Substitutions in a nanobody against an HNH domain-containing protein

The starting design is a 126-residue nanobody that meets its target, an HNH domain-containing protein or one domain of it, through all three CDR loops. Every structure and binding outcome here is a computer prediction, not a measurement.

Target sequence: MTDKELDHYNKQQYKKMLAKIKEDSGCVDCGISNHIILDFDHIRDKKYNVSRMIHDGFSWKAIKKEIEKCEVVCANCHRIRTHNRLAG

Starting nanobody: QVQLQESGGGLVQAGGSLRLSCAASGGTVKFAYMAWFRQAPGKAREFAAGISVRTGSTDYEDSVKGRFTISRDNAKNTMYLQMNSLKPEDTAVYYCAAPRFIFSDNLADEDNYDYWGKGTQVTVSS

Predicted complex (target, then binder):
Amino acid sequence: MTDKELDHYNKQQYKKMLAKIKEDSGCVDCGISNHIILDFDHIRDKKYNVSRMIHDGFSWKAIKKEIEKCEVVCANCHRIRTHNRLAG
Amino acid sequence: QVQLQESGGGLVQAGGSLRLSCAASGGTVKFAYMAWFRQAPGKAREFAAGISVRTGSTDYEDSVKGRFTISRDNAKNTMYLQMNSLKPEDTAVYYCAAPRFIFSDNLADEDNYDYWGKGTQVTVSS
């Protein structure tokens, strides 16, 4: 397996692992578990955008560390949270 | 700094019952799974029971199936372990534990757990 093929394989595995993590958690606000509409919402100390970390070549260890700062929320609840933060 | 706090341990005669509680305090971390581990004198700490917060699905170690019942009150963020038909071999320190996220299917492996209580002693006399 070439280095490029191994990198592609690892990225695909990390995507599957994130999907399972989101599904196991479900949206903390409403409970929906469809990973396709679930996001990681930072609740502290954001360093990276989790959705881009796999594409940007981060290790799984780094991805785990960043998602530990997050809650899982669906797109609708995430939008509501964002609105409420701005409305202050 | 999230803290897990066990209560309900004590001394009980064989055949008796105890109910353990685990409450989370000191933070806003929401757990996807919570578990009880136990450590008998001179032995490794071992998984006893666990519960999925989202689904309510339960897991039990074979030696406690049918005797122990794990449950959770999501509104109170509290997990319970009802222990019936207690035996001297159930004597152990019981620990409440939770992972931050479920990164592995092996939920019996204590290395996957990030938050631990201080433990509560359960002693079953013959």
């Amino acid at each position: 397996m070439t280095d490029k093929e191994l990198d592609h394989y690892n990225k695909q595995q990390y995507k599957k692992m994130l999907a399972k993590i989101k599904e196991d958690s479900g949206c903390v606000d409403c409970g929906i578990s469809n990973h396709i509409i679930l996001d990681f919402d930072h609740i502290r100390d954001k360093k990276y955008n989790v959705s881009r970390m796999i594409h940007d070549g981060f290790s799984w260890k780094a991805i785990k560390k960043e998602i530990e700062k997050c809650e899982v929320v669906c797109a609708n609840c995430h939008r509501i949270r964002t609105h409420n933060r701005l409305a202050g | 700094q999230v803290q897990l706090q066990e209560s309900g341990g004590g001394l009980v005669q064989a055949g008796g019952s105890l109910r353990l509680s685990c409450a989370a305090s000191g933070g806003t971390v929401k757990f996807a799974y919570m578990a009880w581990f136990r450590q008998a004198p001179g032995k490794a700490r071992e998984f006893a029971a666990g519960i999925s917060v989202r689904t309510g699905s339960t897991d039990y170690e074979d030696s406690v199936k049918g005797r122990f019942t794990i449950s959770r009150d999501n509104a109170k963020n509290t997990m319970y372990l009802q222990m019936n038909s207690l035996k001297p071999e159930d004597t152990a320190v019981y620990y409440c534990a939770a992972p931050r996220f479920i990164f592995s299917d092996n939920l019996a492996d204590e290395d996957n757990y990030d938050y631990w209580g201080k433990g509560t002693q359960v002693t079953v006399s013959s």

Numbering runs sequentially along each chain, without an antibody scheme. In CDR3, Phe101 and Phe103 lie against the target's helical Ile21 and Ile67, with Phe103 also reaching its Trp60 and Lys64. The nanobody's Ile102 rests on target Asp24, its Arg100 hydrogen-bonds to the backbone of target Cys70, and its Asp114 sits near the like-charged target Glu68. Lys30 in CDR1 touches target Val28, while Arg54 in CDR2 bonds to the backbone of target Glu23 and Asp24.

All substitutions are in the nanobody. Each design is built on and compared with the baseline, the best design so far.

What happens with arginine 54 to tyrosine, arginine 100 to lysine and aspartate 105 to glutamine?

Prediction: Binding is about unchanged, and the baseline stays. Both arginines bond to target backbone in the baseline, and Asp105 in CDR3 grazes target Lys20. The new design cannot be placed reliably, so contacts do not explain the tie.

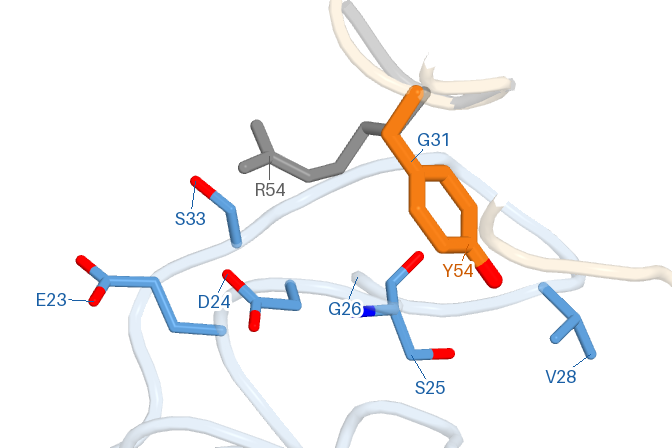
Arginine 54 to tyrosine, overlaid on the earlier pose near target Glu23, Asp24 and Ser33, with the old side chain gray, the new one orange and target residues blue. Here and below, any dashes link polar atoms that lie close in one sampled model; the text goes by what most predictions agree on, which may be fewer bonds.

What about lysine 30 to arginine with arginine 54 to asparagine?

Prediction: The pair is predicted to bind better and becomes the baseline. Arg30 keeps the positive charge and the contact with target Val28. Asn54 gives up target Ser33 but still bonds to the backbone of target Glu23 and Asp24, so a short, neutral amide seems sufficient there. Neither substitution can be credited alone.

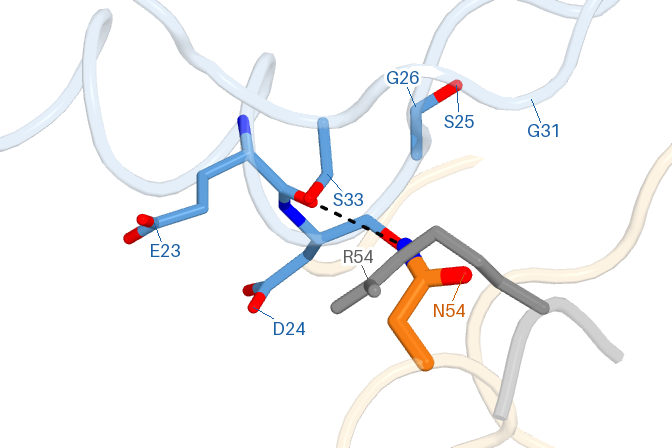
Arginine 54 to asparagine, beside target Glu23, Asp24 and Ser33.

How does the design fare with valine 29 to serine, serine 52 to tyrosine and proline 99 to isoleucine?

Prediction: Predicted binding is improved, and all three are carried forward. These positions, one in each CDR, make no lasting contact with the target before or after. An effect on loop shape is possible, but the contacts leave the gain unexplained.

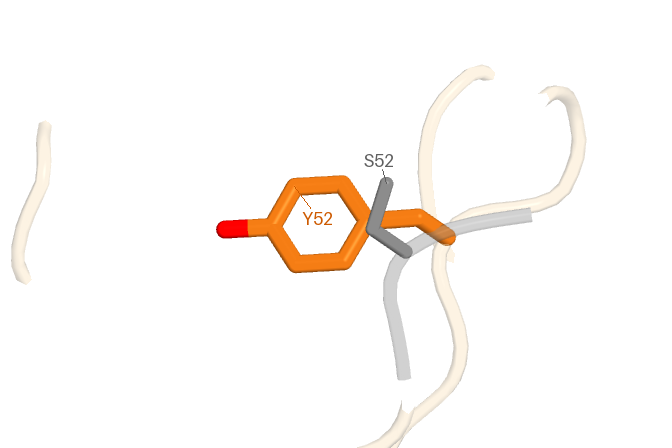
Serine 52 to tyrosine, with no target residue close enough to draw.

What follows from asparagine 54 to serine and phenylalanine 103 to valine?

Prediction: A large predicted loss follows, and the baseline is kept. There, Asn54 bonds to the backbone of target Glu23, and Phe103 spans target Ile21, Lys64, Ile67 and Glu68. The new design has no dependable pose. Valine may be too small to cover that helical surface, though the shorter Ser54 could contribute too.

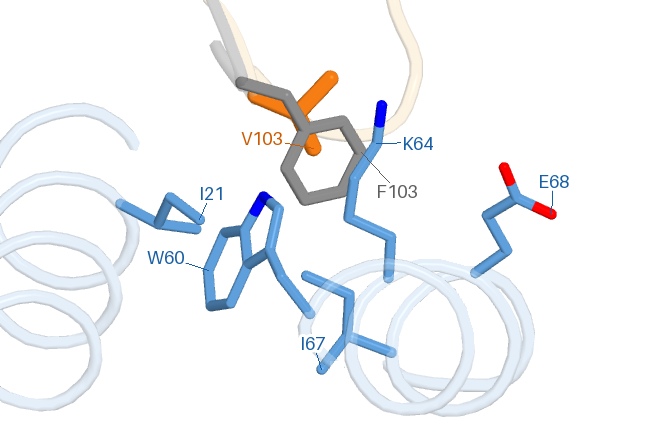
Phenylalanine 103 to valine, with target Ile21, Trp60, Lys64, Ile67 and Glu68.

What do arginine 30 to phenylalanine, alanine 32 to proline and arginine 100 to methionine do?

Prediction: They are predicted to diminish binding sharply and are dropped. In the baseline, Arg30 bonds to the backbone of target Ser25, Arg100 to that of target Glu68 and Cys70, and Ala32 touches target Asp24. No reliable placement emerges afterward. Phenylalanine and methionine side chains cannot donate those hydrogen bonds, and proline may distort CDR1.

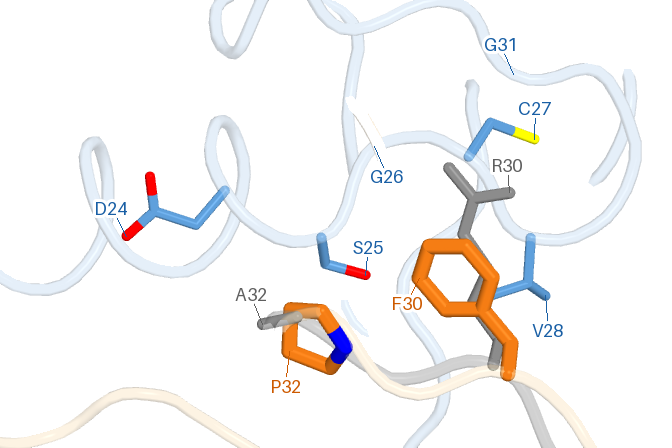
Arginine 30 to phenylalanine and alanine 32 to proline, near target Asp24, Ser25 and Val28.

And arginine 100 to leucine with phenylalanine 103 to arginine?

Prediction: This design is predicted to bind far worse, so the baseline holds. Its position on the target is uncertain. Leucine cannot reproduce Arg100's backbone bonds, while Arg103 would bring a charge to the target's nonpolar Ile21 and Ile67, close to its positive Lys64. Either could be responsible.

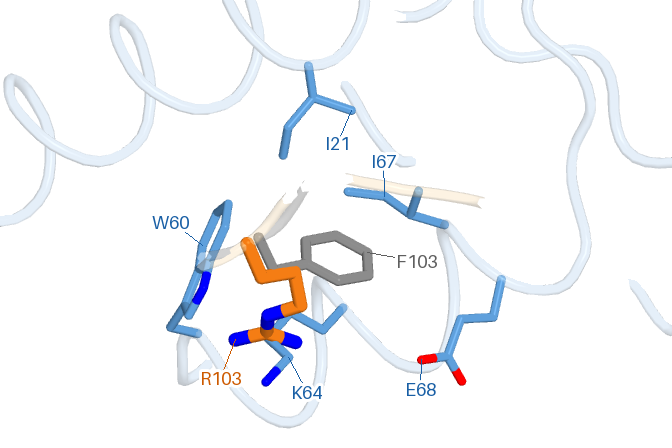
Phenylalanine 103 to arginine, overlaid on the earlier pose among target Ile21, Lys64 and Ile67.

What comes of alanine 32 to threonine and isoleucine 102 to arginine?

Prediction: Predicted binding is greatly reduced, and the pair is set aside. Both original residues lie against target Asp24, and the new design finds no trustworthy pose. Arginine might seem a natural partner for aspartate, but opposite charges help only if the side chain fits. This design alone cannot separate the two substitutions.

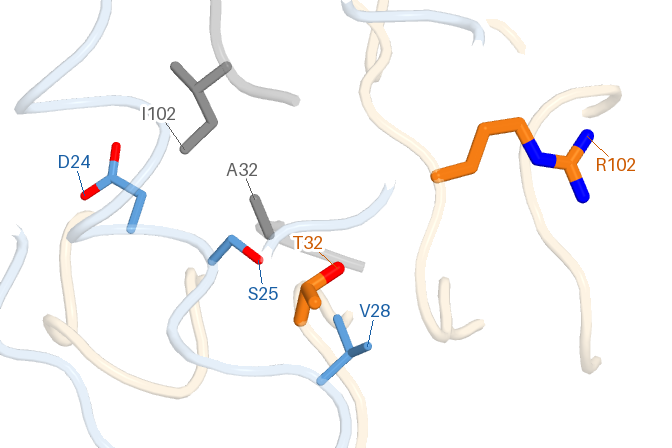
Alanine 32 to threonine and isoleucine 102 to arginine, near target Asp24, Ser25 and Val28.

What is the effect of arginine 30 to threonine and phenylalanine 103 to leucine?

Prediction: The result is a steep predicted loss, leaving the baseline in place. The pose is again unresolved. Threonine may be too short to reach target Ser25 and Val28 as Arg30 does. Leucine is hydrophobic but lacks the broad, flat ring that Phe103 lays across target Ile21 and Ile67.

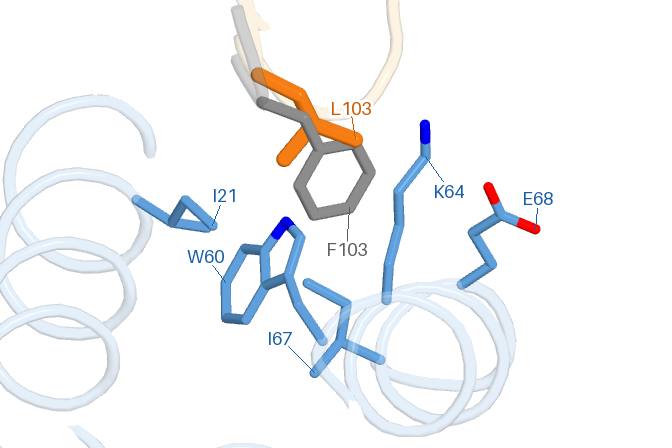
Phenylalanine 103 to leucine, with target Ile21, Trp60, Lys64, Ile67 and Glu68.

What does alanine 32 to threonine do alone?

Prediction: It is predicted to boost binding and joins the baseline. Thr32 keeps alanine's contact with target Asp24 and adds Ser25, suggesting that a slightly larger, polar residue fills this spot better. The nanobody's Asn54 also shifts, leaving target Glu23 to touch Ser25 and bond to the backbone of Gly31. This points to Arg102, alone or together with Thr32, as the cause of the earlier pair's loss.

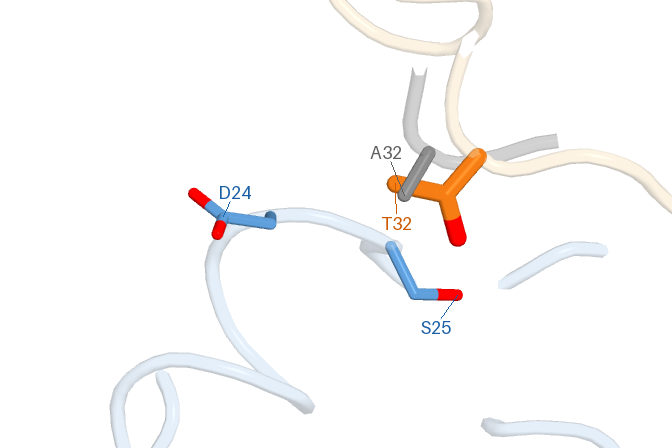
Alanine 32 to threonine, beside target Asp24 and Ser25.

How about tyrosine 52 to histidine with phenylalanine 101 to tyrosine?

Prediction: Binding is predicted to be much worse, and neither is kept. His52 loses tyrosine's faint contact with target Asp24. Tyr101 stays on target Ile21 and Ile67, trades Glu68 for Val72, and bonds to the Cys70 backbone. Meanwhile the nanobody's Asn54 loses target Gly31. The added hydroxyl may shift the binder at a cost its new bond does not repay.

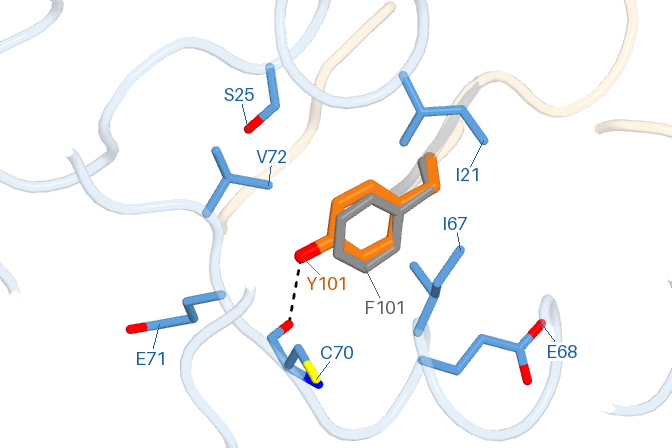
Phenylalanine 101 to tyrosine, with target Ile21, Ile67, Glu68, Cys70 and Val72.

Where do isoleucine 102 to methionine and phenylalanine 103 to aspartate lead?

Prediction: They bring a large predicted loss and are discarded. With no credible pose, it is unknown whether Met102 keeps isoleucine's contact with target Asp24. Asp103 is the likelier cause, since it would put a small, negative group beside the target's nonpolar Ile21 and Ile67 and its acidic Glu68.

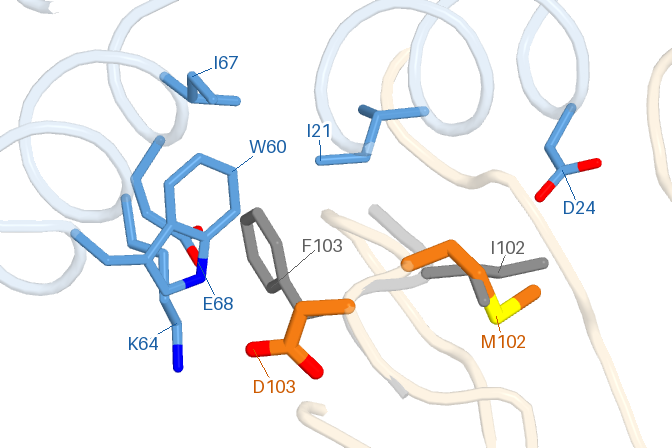
Phenylalanine 103 to aspartate and isoleucine 102 to methionine, overlaid on the earlier pose near target Ile21, Asp24, Ile67 and Glu68.

What happens with arginine 100 to phenylalanine and phenylalanine 101 to tyrosine?

Prediction: Predicted binding is strongly reduced, so the baseline remains. Although Arg100 sits near the like-charged target Arg44, it bonds to the backbone of target Glu68 and Cys70, whereas Phe100 holds no stable contact. Tyr101 leaves target Glu68, reaches Phe40 and Val72, and bonds to the backbone of Ile67 and Cys70. These additions apparently do not replace what is lost.

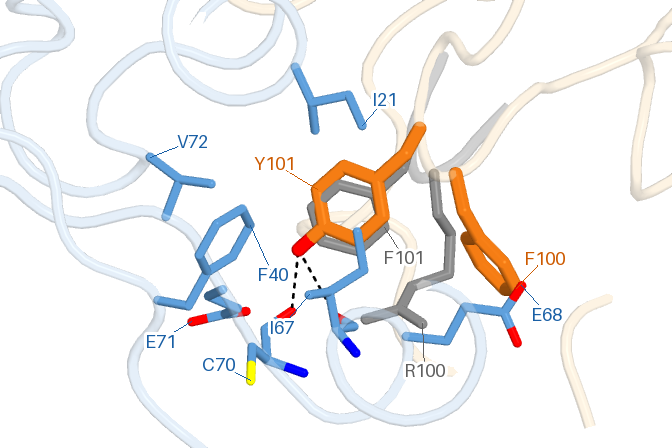
Phenylalanine 101 to tyrosine and arginine 100 to phenylalanine, near target Phe40, Ile67, Glu68, Cys70 and Val72.

What about valine 53 to isoleucine with aspartate 105 to proline?

Prediction: The design is predicted to bind better and becomes the baseline. Position 53 in CDR2 has no persistent target contact either way, and Pro105 gives up aspartate's glancing contact with target Lys20. Proline might stiffen CDR3 usefully, but the contacts do not account for the gain.

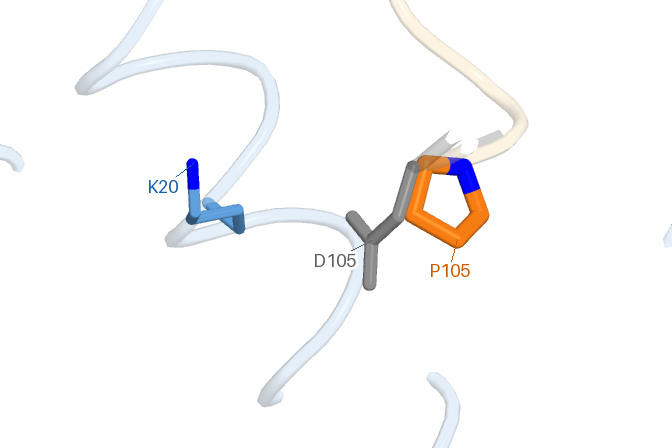
Aspartate 105 to proline, near target Lys20.

How do phenylalanine 31 to proline and alanine 108 to serine fare?

Prediction: They give a predicted gain and are carried forward. Neither position, in CDR1 and CDR3 respectively, stays in touch with the target before or after. The nanobody's Arg30, however, moves its backbone-directed hydrogen bond from target Val28 to Ser25. That hints at an indirect effect, perhaps from neighboring Pro31 reshaping the loop.

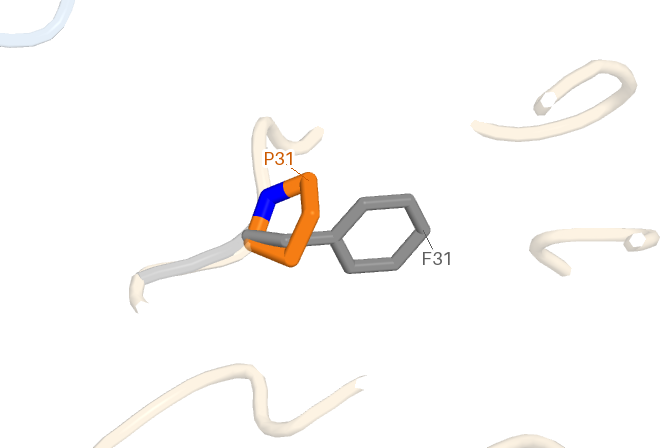
Phenylalanine 31 to proline, with no target residue close enough to draw.

What does isoleucine 102 to serine do?

Prediction: Predicted binding is essentially unchanged, and the baseline keeps isoleucine. Ser102 still touches target Asp24 and now hydrogen-bonds to it. The polar interaction may roughly offset the smaller nonpolar surface, so this position does not seem to need a hydrophobic residue.

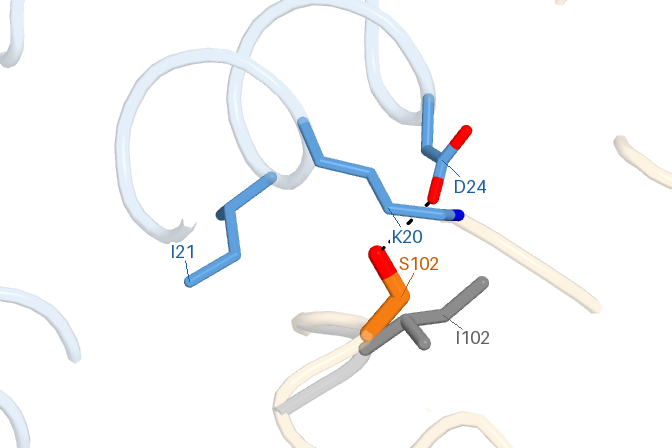
Isoleucine 102 to serine, with target Lys20, Ile21 and Asp24.

What results from threonine 28 to arginine, asparagine 54 to tyrosine and phenylalanine 101 to valine?

Prediction: This design is predicted to bind far worse and is not adopted. Position 28 in CDR1 swaps light contact with target Ile43 and Glu71 for a brush with Arg44. Tyr54 leaves target Ser25 and Gly31 for Val28, and Val101 only skims target Ile21 and Ile67. The nanobody's Arg30 loses target Ser25 and Val28, and its Thr32 loses Asp24. Removing the Phe101 ring plausibly loosens the interface, but no substitution is isolated.

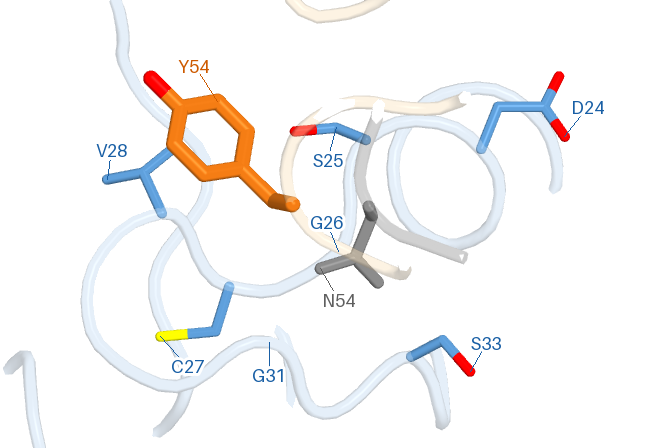
Asparagine 54 to tyrosine, near target Ser25, Val28 and Gly31.

The best design overall is the baseline formed by adding Pro31 and Ser108. It is predicted to bind far better than the start, with a confidently modelled interface in which its Ser29 now hydrogen-bonds to target Glu71 and its Tyr52 rests against target Asp24.

Final nanobody: QVQLQESGGGLVQAGGSLRLSCAASGGTSRPTYMAWFRQAPGKAREFAAGIYINTGSTDYEDSVKGRFTISRDNAKNTMYLQMNSLKPEDTAVYYCAAIRFIFSPNLSDEDNYDYWGKGTQVTVSS

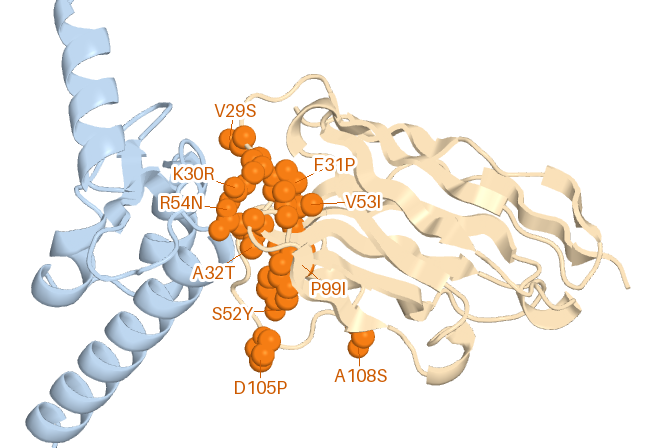
The final complex, with the target pale blue, the nanobody pale orange and side chains that differ from the start as orange spheres.

For this target, the predictions favor phenylalanines at nanobody positions 101 and 103, covering target Ile21 and Ile67, and an arginine at 100 bonding to the backbone of target Glu68 and Cys70. Along the target's Asp24 to Gly31 stretch, they favor the nanobody's long, hydrogen-bonding Arg30 and compact, polar Thr32 and Asn54. Position 102 accepts isoleucine or serine, and the designs that add Pro31 or Pro105 at the margins also do well.

The predictions disfavor aliphatic or charged residues at nanobody position 103, tyrosine or valine at 101, nonpolar residues at 100 and arginine at 102. Most of these preferences rest on combined substitutions, and Thr32 is the only predicted gain shown on its own.